# Mutating a minibinder against a bacterial nucleotidyltransferase family protein

Target sequence: MSNISIKPTKIQSEADITRLLQSDPWRMDVLRTAEKLNLPDWWIGAGFLRNLVWDAIEGVKSTPTRDVDLVYFDNKNIAPETDWAYDEQMKAIYPDAEWEVRNQARMHYVNNFDPYTSAEDGIAHWVETATCVAVKIENESLKYLFCHGTDDLYELIARPIPLFTQPELLPTFYDRVEKKRWREKWPRLRVEL

Starting minibinder sequence: MKYKDLSEKKRKELKVYALSIIKGSKQAPLEEPTEEELEELAERVYEAEKIEGPGYDLSDKDQ

In silico complex, binder last:
Amino acid sequence: MSNISIKPTKIQSEADITRLLQSDPWRMDVLRTAEKLNLPDWWIGAGFLRNLVWDAIEGVKSTPTRDVDLVYFDNKNIAPETDWAYDEQMKAIYPDAEWEVRNQARMHYVNNFDPYTSAEDGIAHWVETATCVAVKIENESLKYLFCHGTDDLYELIARPIPLFTQPELLPTFYDRVEKKRWREKWPRLRVEL
Amino acid sequence: MKYKDLSEKKRKELKVYALSIIKGSKQAPLEEPTEEELEELAERVYEAEKIEGPGYDLSDKDQ
């Protein structure tokens, strides 16, 4: 069954998240594999971390995705062919993940934002506060980013970042919640502005 | 040189680049972009970078 019930867990700290990650062999393998590639300013972000936490809070194991959003920042080489070559390299090294390796130095164009200055800056512009999260591993030590804090992540709230409350961008937030079927995955999820 | 003056081949390459940005940005709707949306983004990227252009063409072109 793709939606297995488990005991709901209160997640309130980085230590709680670390316990979740360390009990997830697949996610730890993914992190260690990404460390080997060692791209400049790299992180694994978005659903990799958010879904782990939200599954635990809800007390479900939602339909598994093997999507891995590996981001990095290199403003000296923004060619998309470089990213596609990294996709293929990671697939060859660890085929048990759907790798998406993307340089944040070229991602600001879609909504005509100013150029980003780091991978963290790129992550901070993702649509939902709970999506603006990331993790990396360095010598078995887990490091985290929570670009807009952790309140919405810990409270199971889908909320657009302030930038995406603007009339032109707000439809993107609602489209993502609907198309990703978040209310079905996490029945207690609240959608707030 | 304006985006509209570019060869069909170059415009097609810029639309591939535009699609990669949409897919990788996590800042766009999940719906597939329309041809008009791809063209608009491709033009935006080209006009922003045309003097010093990104190096996503490996041929013997100007630097």

Every structure and mutational effect described here was inferred by computation rather than measured.

## 1. G24D+R44F+G55K

Predicted affinity was far lower for G24D+R44F+G55K than for the parent, the starting design, and no reliable complex emerged. The binder's Arg44, in its second helix, had hydrogen-bonded to the backbone of target Tyr109 and Val110, which phenylalanine cannot do. The replaced glycines had made little or no contact, but may have mattered for backbone shape.

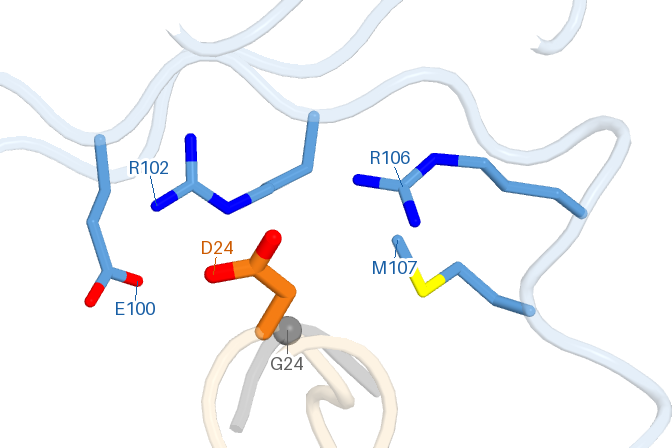
G24D overlaid on the parent's pose near target Arg102 and Met107, with the old side chain gray, the new one orange and target residues blue. Only one of the repeated predictions is pictured each time, with dashes for its possible hydrogen bonds; some don't hold up in repeat predictions, and the text doesn't count them.

## 2. K26D+Q27W+R44M

K26D+Q27W+R44M lowered predicted affinity and left the binding mode uncertain. In the loop between the binder's helices, Lys26 had formed a salt bridge with target Asp69, while Gln27 had hydrogen-bonded to target Asn111, Tyr116 and His125. Charge repulsion at 26, crowding at 27 and the loss of Arg44 were all possible causes.

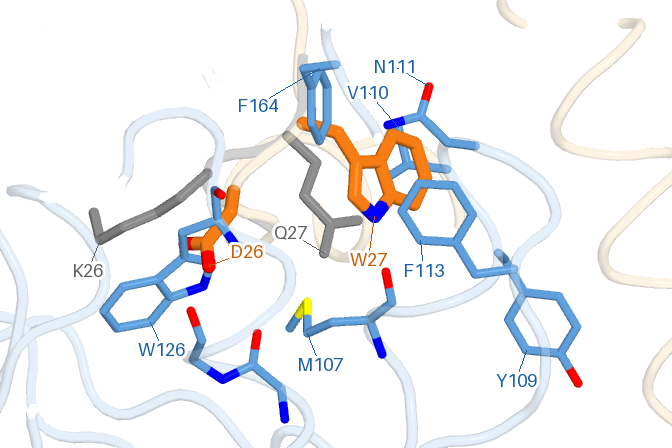
Q27W and K26D overlaid on the parent's pose, with target Asn111, Phe113 and Trp126.

## 3. S20L+Q27H+E49R

With S20L+Q27H+E49R, predicted affinity fell sharply, and the binder could not be placed with confidence. Its Ser20, in the first helix, had hydrogen-bonded to target Arg106, and its Glu49, in the second, to target Tyr109. Replacing both along with Gln27 disturbed polar contacts across the interface, so no single mutation could be blamed.

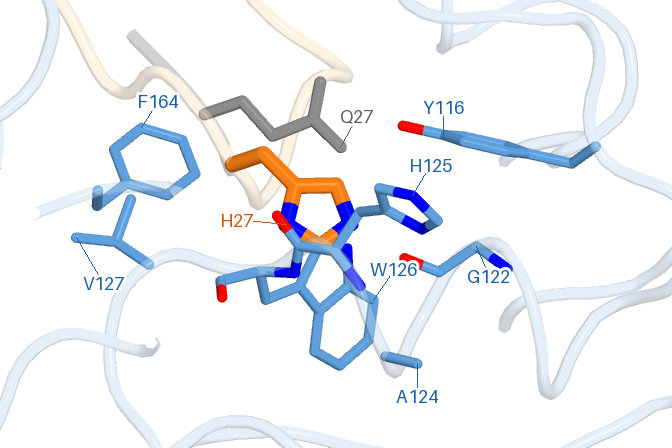
Q27H overlaid on the parent's pose, with target Tyr116, His125 and Trp126.

## 4. K23A

K23A left predicted affinity essentially unchanged, and the parent was kept. Lysine at this first-helix position had only grazed target Glu100, as did alanine, so the long charged side chain apparently contributed little. A contact between binder Val16 and target Trp84 disappeared at no evident cost.

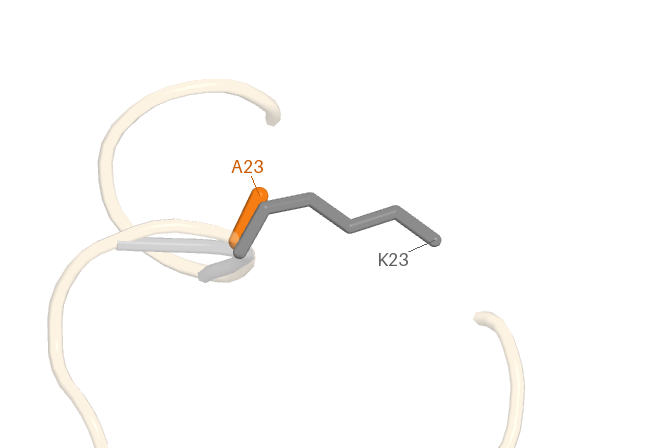
K23A, with no target residue near enough to be drawn.

## 5. K23R+V45F

The K23R+V45F mutant matched the parent in predicted affinity and was not adopted. Binder Arg23 found no lasting partner. In the second helix, Phe45 kept valine's contact with target Tyr109 and also reached target Ile78. There was evidently room for a ring, but the added contact brought no net benefit.

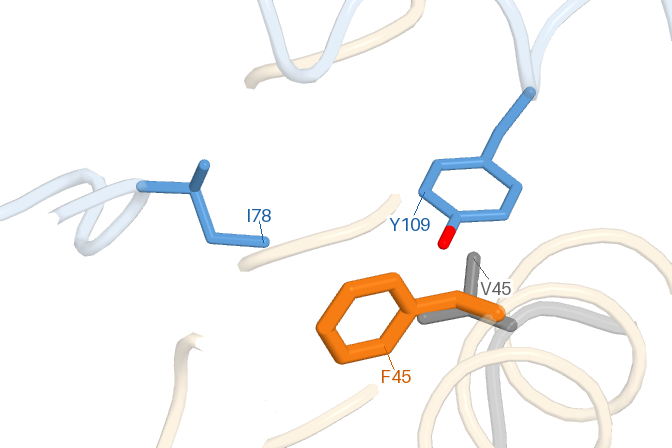
V45F beside target Ile78 and Tyr109.

## 6. S25Y+K26Y+A28H

S25Y+K26Y+A28H made little difference to predicted affinity, so the parent stayed. The pose nevertheless shifted. Binder Tyr25 took over much of Gln27's site against target Phe113, His125 and Phe164, and Gln27 moved toward target Ala46 and Asp69. Binder Tyr26 hydrogen-bonded to target Asn111 in place of lysine's salt bridge, and His28 bonded to target Glu100. The loop seemed to have traded one set of contacts for a comparable one.

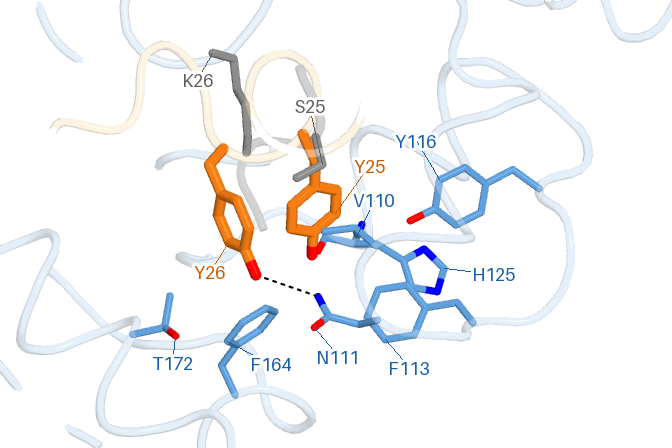
S25Y and K26Y among target Val110, Asn111, Phe113 and His125.

## 7. S20N

S20N alone gave a far lower predicted affinity and no dependable pose. The binder's serine had hydrogen-bonded to target Arg106. Asparagine can also form hydrogen bonds, but it is larger and less favorable in a helix, suggesting that this site needed serine's size and geometry as well as its polarity.

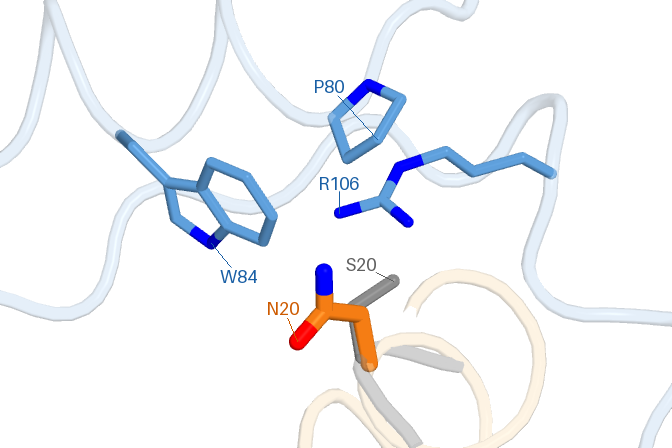
S20N overlaid on the parent's pose, with target Pro80, Trp84 and Arg106.

## 8. S20R+I21P+E31Y

For S20R+I21P+E31Y, predicted affinity dropped steeply and the docking was unresolved. Binder Ile21 had rested against target Met107, Tyr109 and Val110, and proline probably distorted its helix. Arginine at binder position 20 would have brought bulk and like charge to target Arg106, while tyrosine at loop position 31 removed a salt bridge to target Lys179.

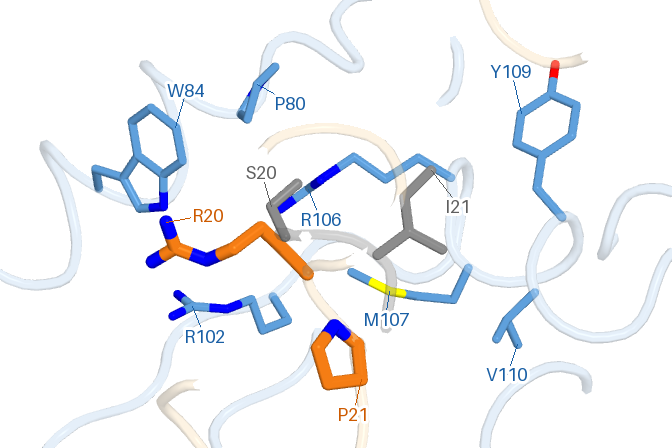
S20R and I21P overlaid on the parent's pose, with target Arg106, Met107, Tyr109 and Val110.

## 9. Q27E+A48R

Q27E+A48R raised predicted affinity and became the parent. In the binder's second helix, Ala48 had only brushed target Tyr109. Arginine lay against that ring and hydrogen-bonded to target Asn112 and the Phe113 backbone. In the shifted pose, binder Glu27 kept glutamine's bonds to target Asn111 and Tyr116 but lost its packing on Val110, Phe113 and Phe164. Arginine's reach offered a plausible explanation, although neither mutation was tested alone.

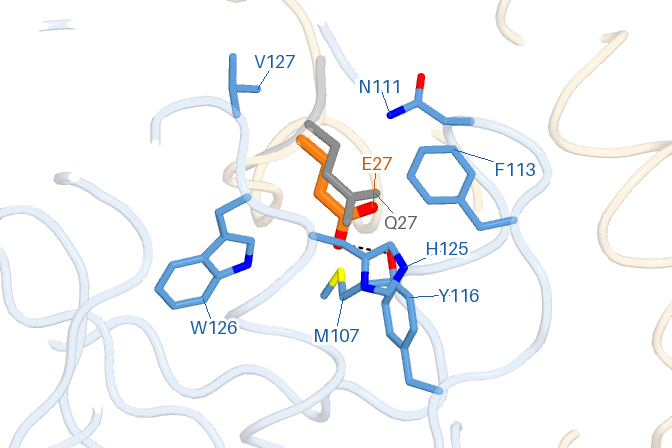
Q27E among target Asn111, Tyr116, His125 and Trp126.

## 10. K26D+E31Y+G55D

Predicted affinity was much lower after K26D+E31Y+G55D, with no trustworthy model of the complex. Aspartate again replaced binder Lys26, exchanging attraction to target Asp69 for likely repulsion. Binder Glu31 had lain near target Asp175 and Gly55 had skimmed target Ile78 and Ala79, so changes at those loop positions may also have contributed.

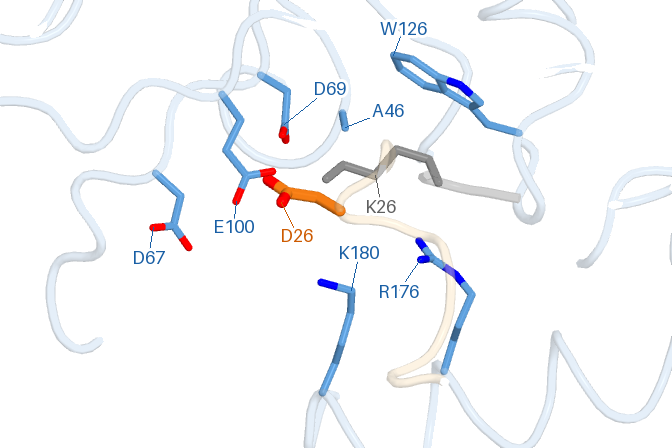
K26D overlaid on the parent's pose, with target Asp67, Asp69 and Trp126.

## 11. Y3W+K26I+P54L

Y3W+K26I+P54L gave a far higher predicted affinity, and all three mutations were carried forward. The pose shifted, and binder Ile26 packed against target Asp69 and Trp126 while its backbone hydrogen-bonded to target Arg176. Lysine's salt bridge was therefore dispensable in this setting. Binder Leu54 reached target Pro115, whereas the parent's proline had no persistent contact. Position 3 stayed off the interface. The gain could not be divided among the mutations.

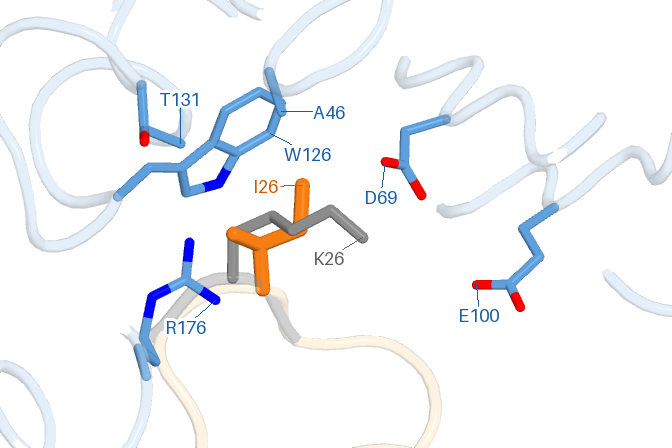
K26I near target Asp69, Trp126 and Arg176.

## 12. L14F+E49L

The L14F+E49L mutant had a higher predicted affinity and replaced the parent. Binder Leu49 gave up glutamate's hydrogen bond to target Tyr109 but packed against both that ring and Ile78, a surface suited to a nonpolar side chain. Binder Glu52 gained a bond to target His108, while Leu54 left Pro115. First-helix position 14 made no steady target contact before or after, though an indirect effect remained possible.

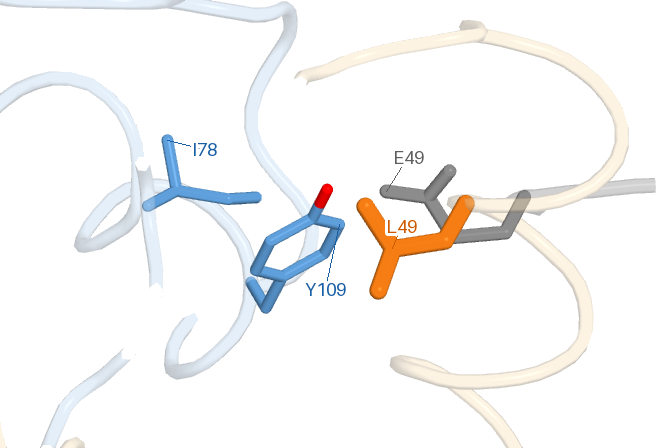
E49L beside target Ile78 and Tyr109.

## 13. I26L+R44S+R48Q

I26L+R44S+R48Q greatly lowered predicted affinity, and no convincing pose was found. The binder's Arg44 and Arg48 had together gripped the target segment from Tyr109 to Phe113, and shorter, neutral side chains probably could not reproduce their hydrogen bonds. The subtler exchange at binder position 26, beside target Trp126, could not be judged separately.

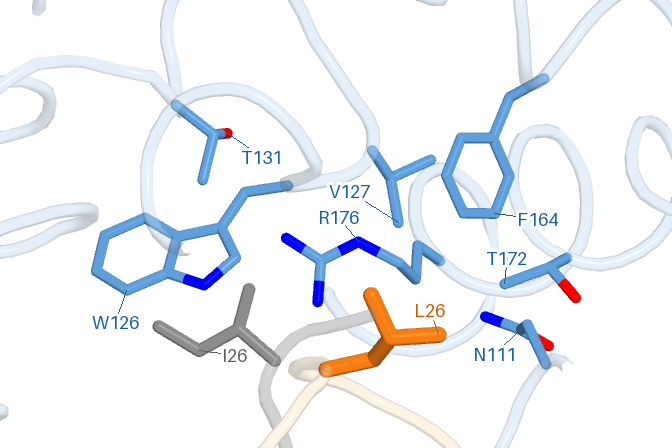
I26L overlaid on the parent's pose, with target Trp126, Val127 and Arg176.

## 14. R44K+V45P

R44K+V45P put predicted affinity far below the parent's and left the binder without a well-defined position. Lysine preserved the charge of binder Arg44 but lacked the guanidinium group that can bridge neighboring backbone carbonyls. Proline, replacing binder Val45 against target Tyr109, probably disrupted the second helix, so this was no clean test of lysine.

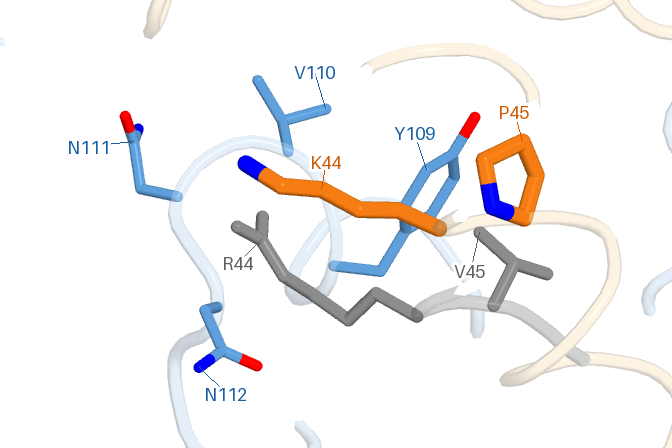
R44K and V45P overlaid on the parent's pose, with target Tyr109, Val110 and Asn112.

## 15. Y17L

Predicted affinity rose with Y17L, which was retained. In the binder's first helix, Tyr17 had touched target Ile78, Pro80 and Arg106 and hydrogen-bonded to the Ile78 backbone. Leucine kept only the Pro80 contact. However, binder Ser20 now met target Pro80, Ile21 met Arg106, and Ser25 regained Met107. Although some other contacts were lost, the smaller side chain may have let the helix seat better.

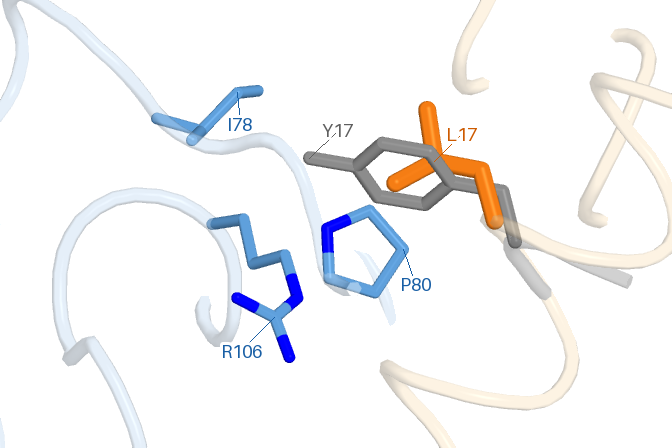
Y17L near target Ile78, Pro80 and Arg106.

## 16. I21D+L30Q

The I21D+L30Q mutant was far lower in predicted affinity. Binder Asp21 formed salt bridges with target Arg102 and Arg106 and a hydrogen bond to Tyr109, but lost isoleucine's contact with Val110. Binder Ser20 also lost its bond to Arg106. In the loop, Gln30 touched target Lys179 and Lys180, where leucine had touched Arg176 and Lys179. The new ion pairs apparently did not repay the lost packing and the cost of stripping water from a charge.

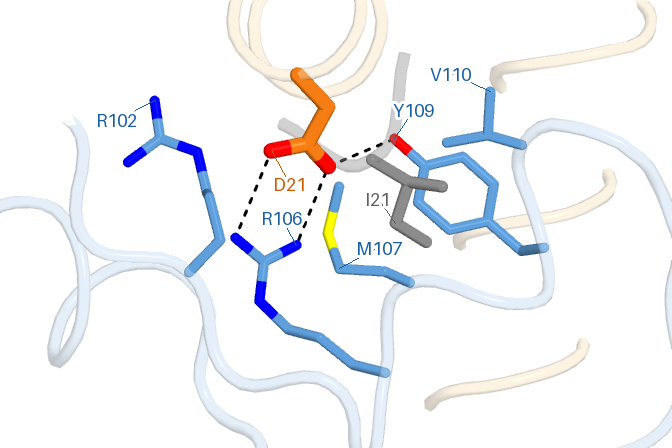
I21D among target Arg102, Arg106, Met107, Tyr109 and Val110.

## 17. I21G+R44H+R48Q

I21G+R44H+R48Q sent predicted affinity far lower, with no credible binding mode. Glycine removed the binder side chain that had covered target Met107, Tyr109 and Val110. Histidine and glutamine at binder positions 44 and 48 probably lacked the arginines' reach to the target backbone. Any of these losses could have contributed.

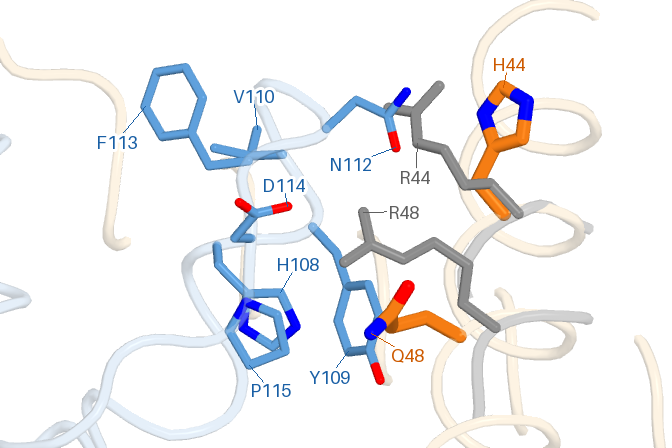
R48Q and R44H overlaid on the parent's pose, with target Tyr109, Val110, Asn112 and Phe113.

## The final design and what the target favored

The best design was mutant 15, which carried Y3W+L14F+Y17L+K26I+Q27E+A48R+E49L+P54L. Its interface was modelled with confidence, and its predicted affinity was far higher than that of the starting design.

Final sequence: MKWKDLSEKKRKEFKVLALSIIKGSIEAPLEEPTEEELEELAERVYERLKIEGLGYDLSDKDQ

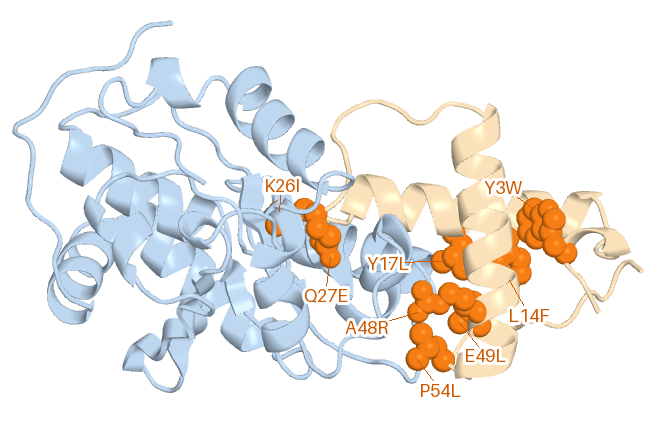
The final complex, with the target pale blue, the binder pale orange and side chains that differ from the start as orange spheres.

The predictions favored a binder that surrounded target Tyr109 with nonpolar side chains, including Ile21, Leu41, Val45 and Leu49, and bonded to the adjacent target backbone through Arg44 and Arg48. Every mutant lacking Arg44 had lower predicted affinity, although each carried other mutations. In the binder's first helix, the clearest preferences came from single mutations: serine over asparagine at 20, facing target Arg106, and leucine over tyrosine at 17, facing target Pro80.

In the binder's central loop, the favored combination had isoleucine at 26 against target Trp126, glutamate at 27 bonded to target Asn111 and Tyr116, and Leu30 and Glu31 beside target Lys179. Position 23 tolerated both short and long side chains.

The predictions argued against larger residues at binder position 20. Less directly, they disfavored charge or loss of bulk at 21, aspartate at 26 near target Asp69, replacement of either arginine at 44 or 48, and proline within the contacting helices.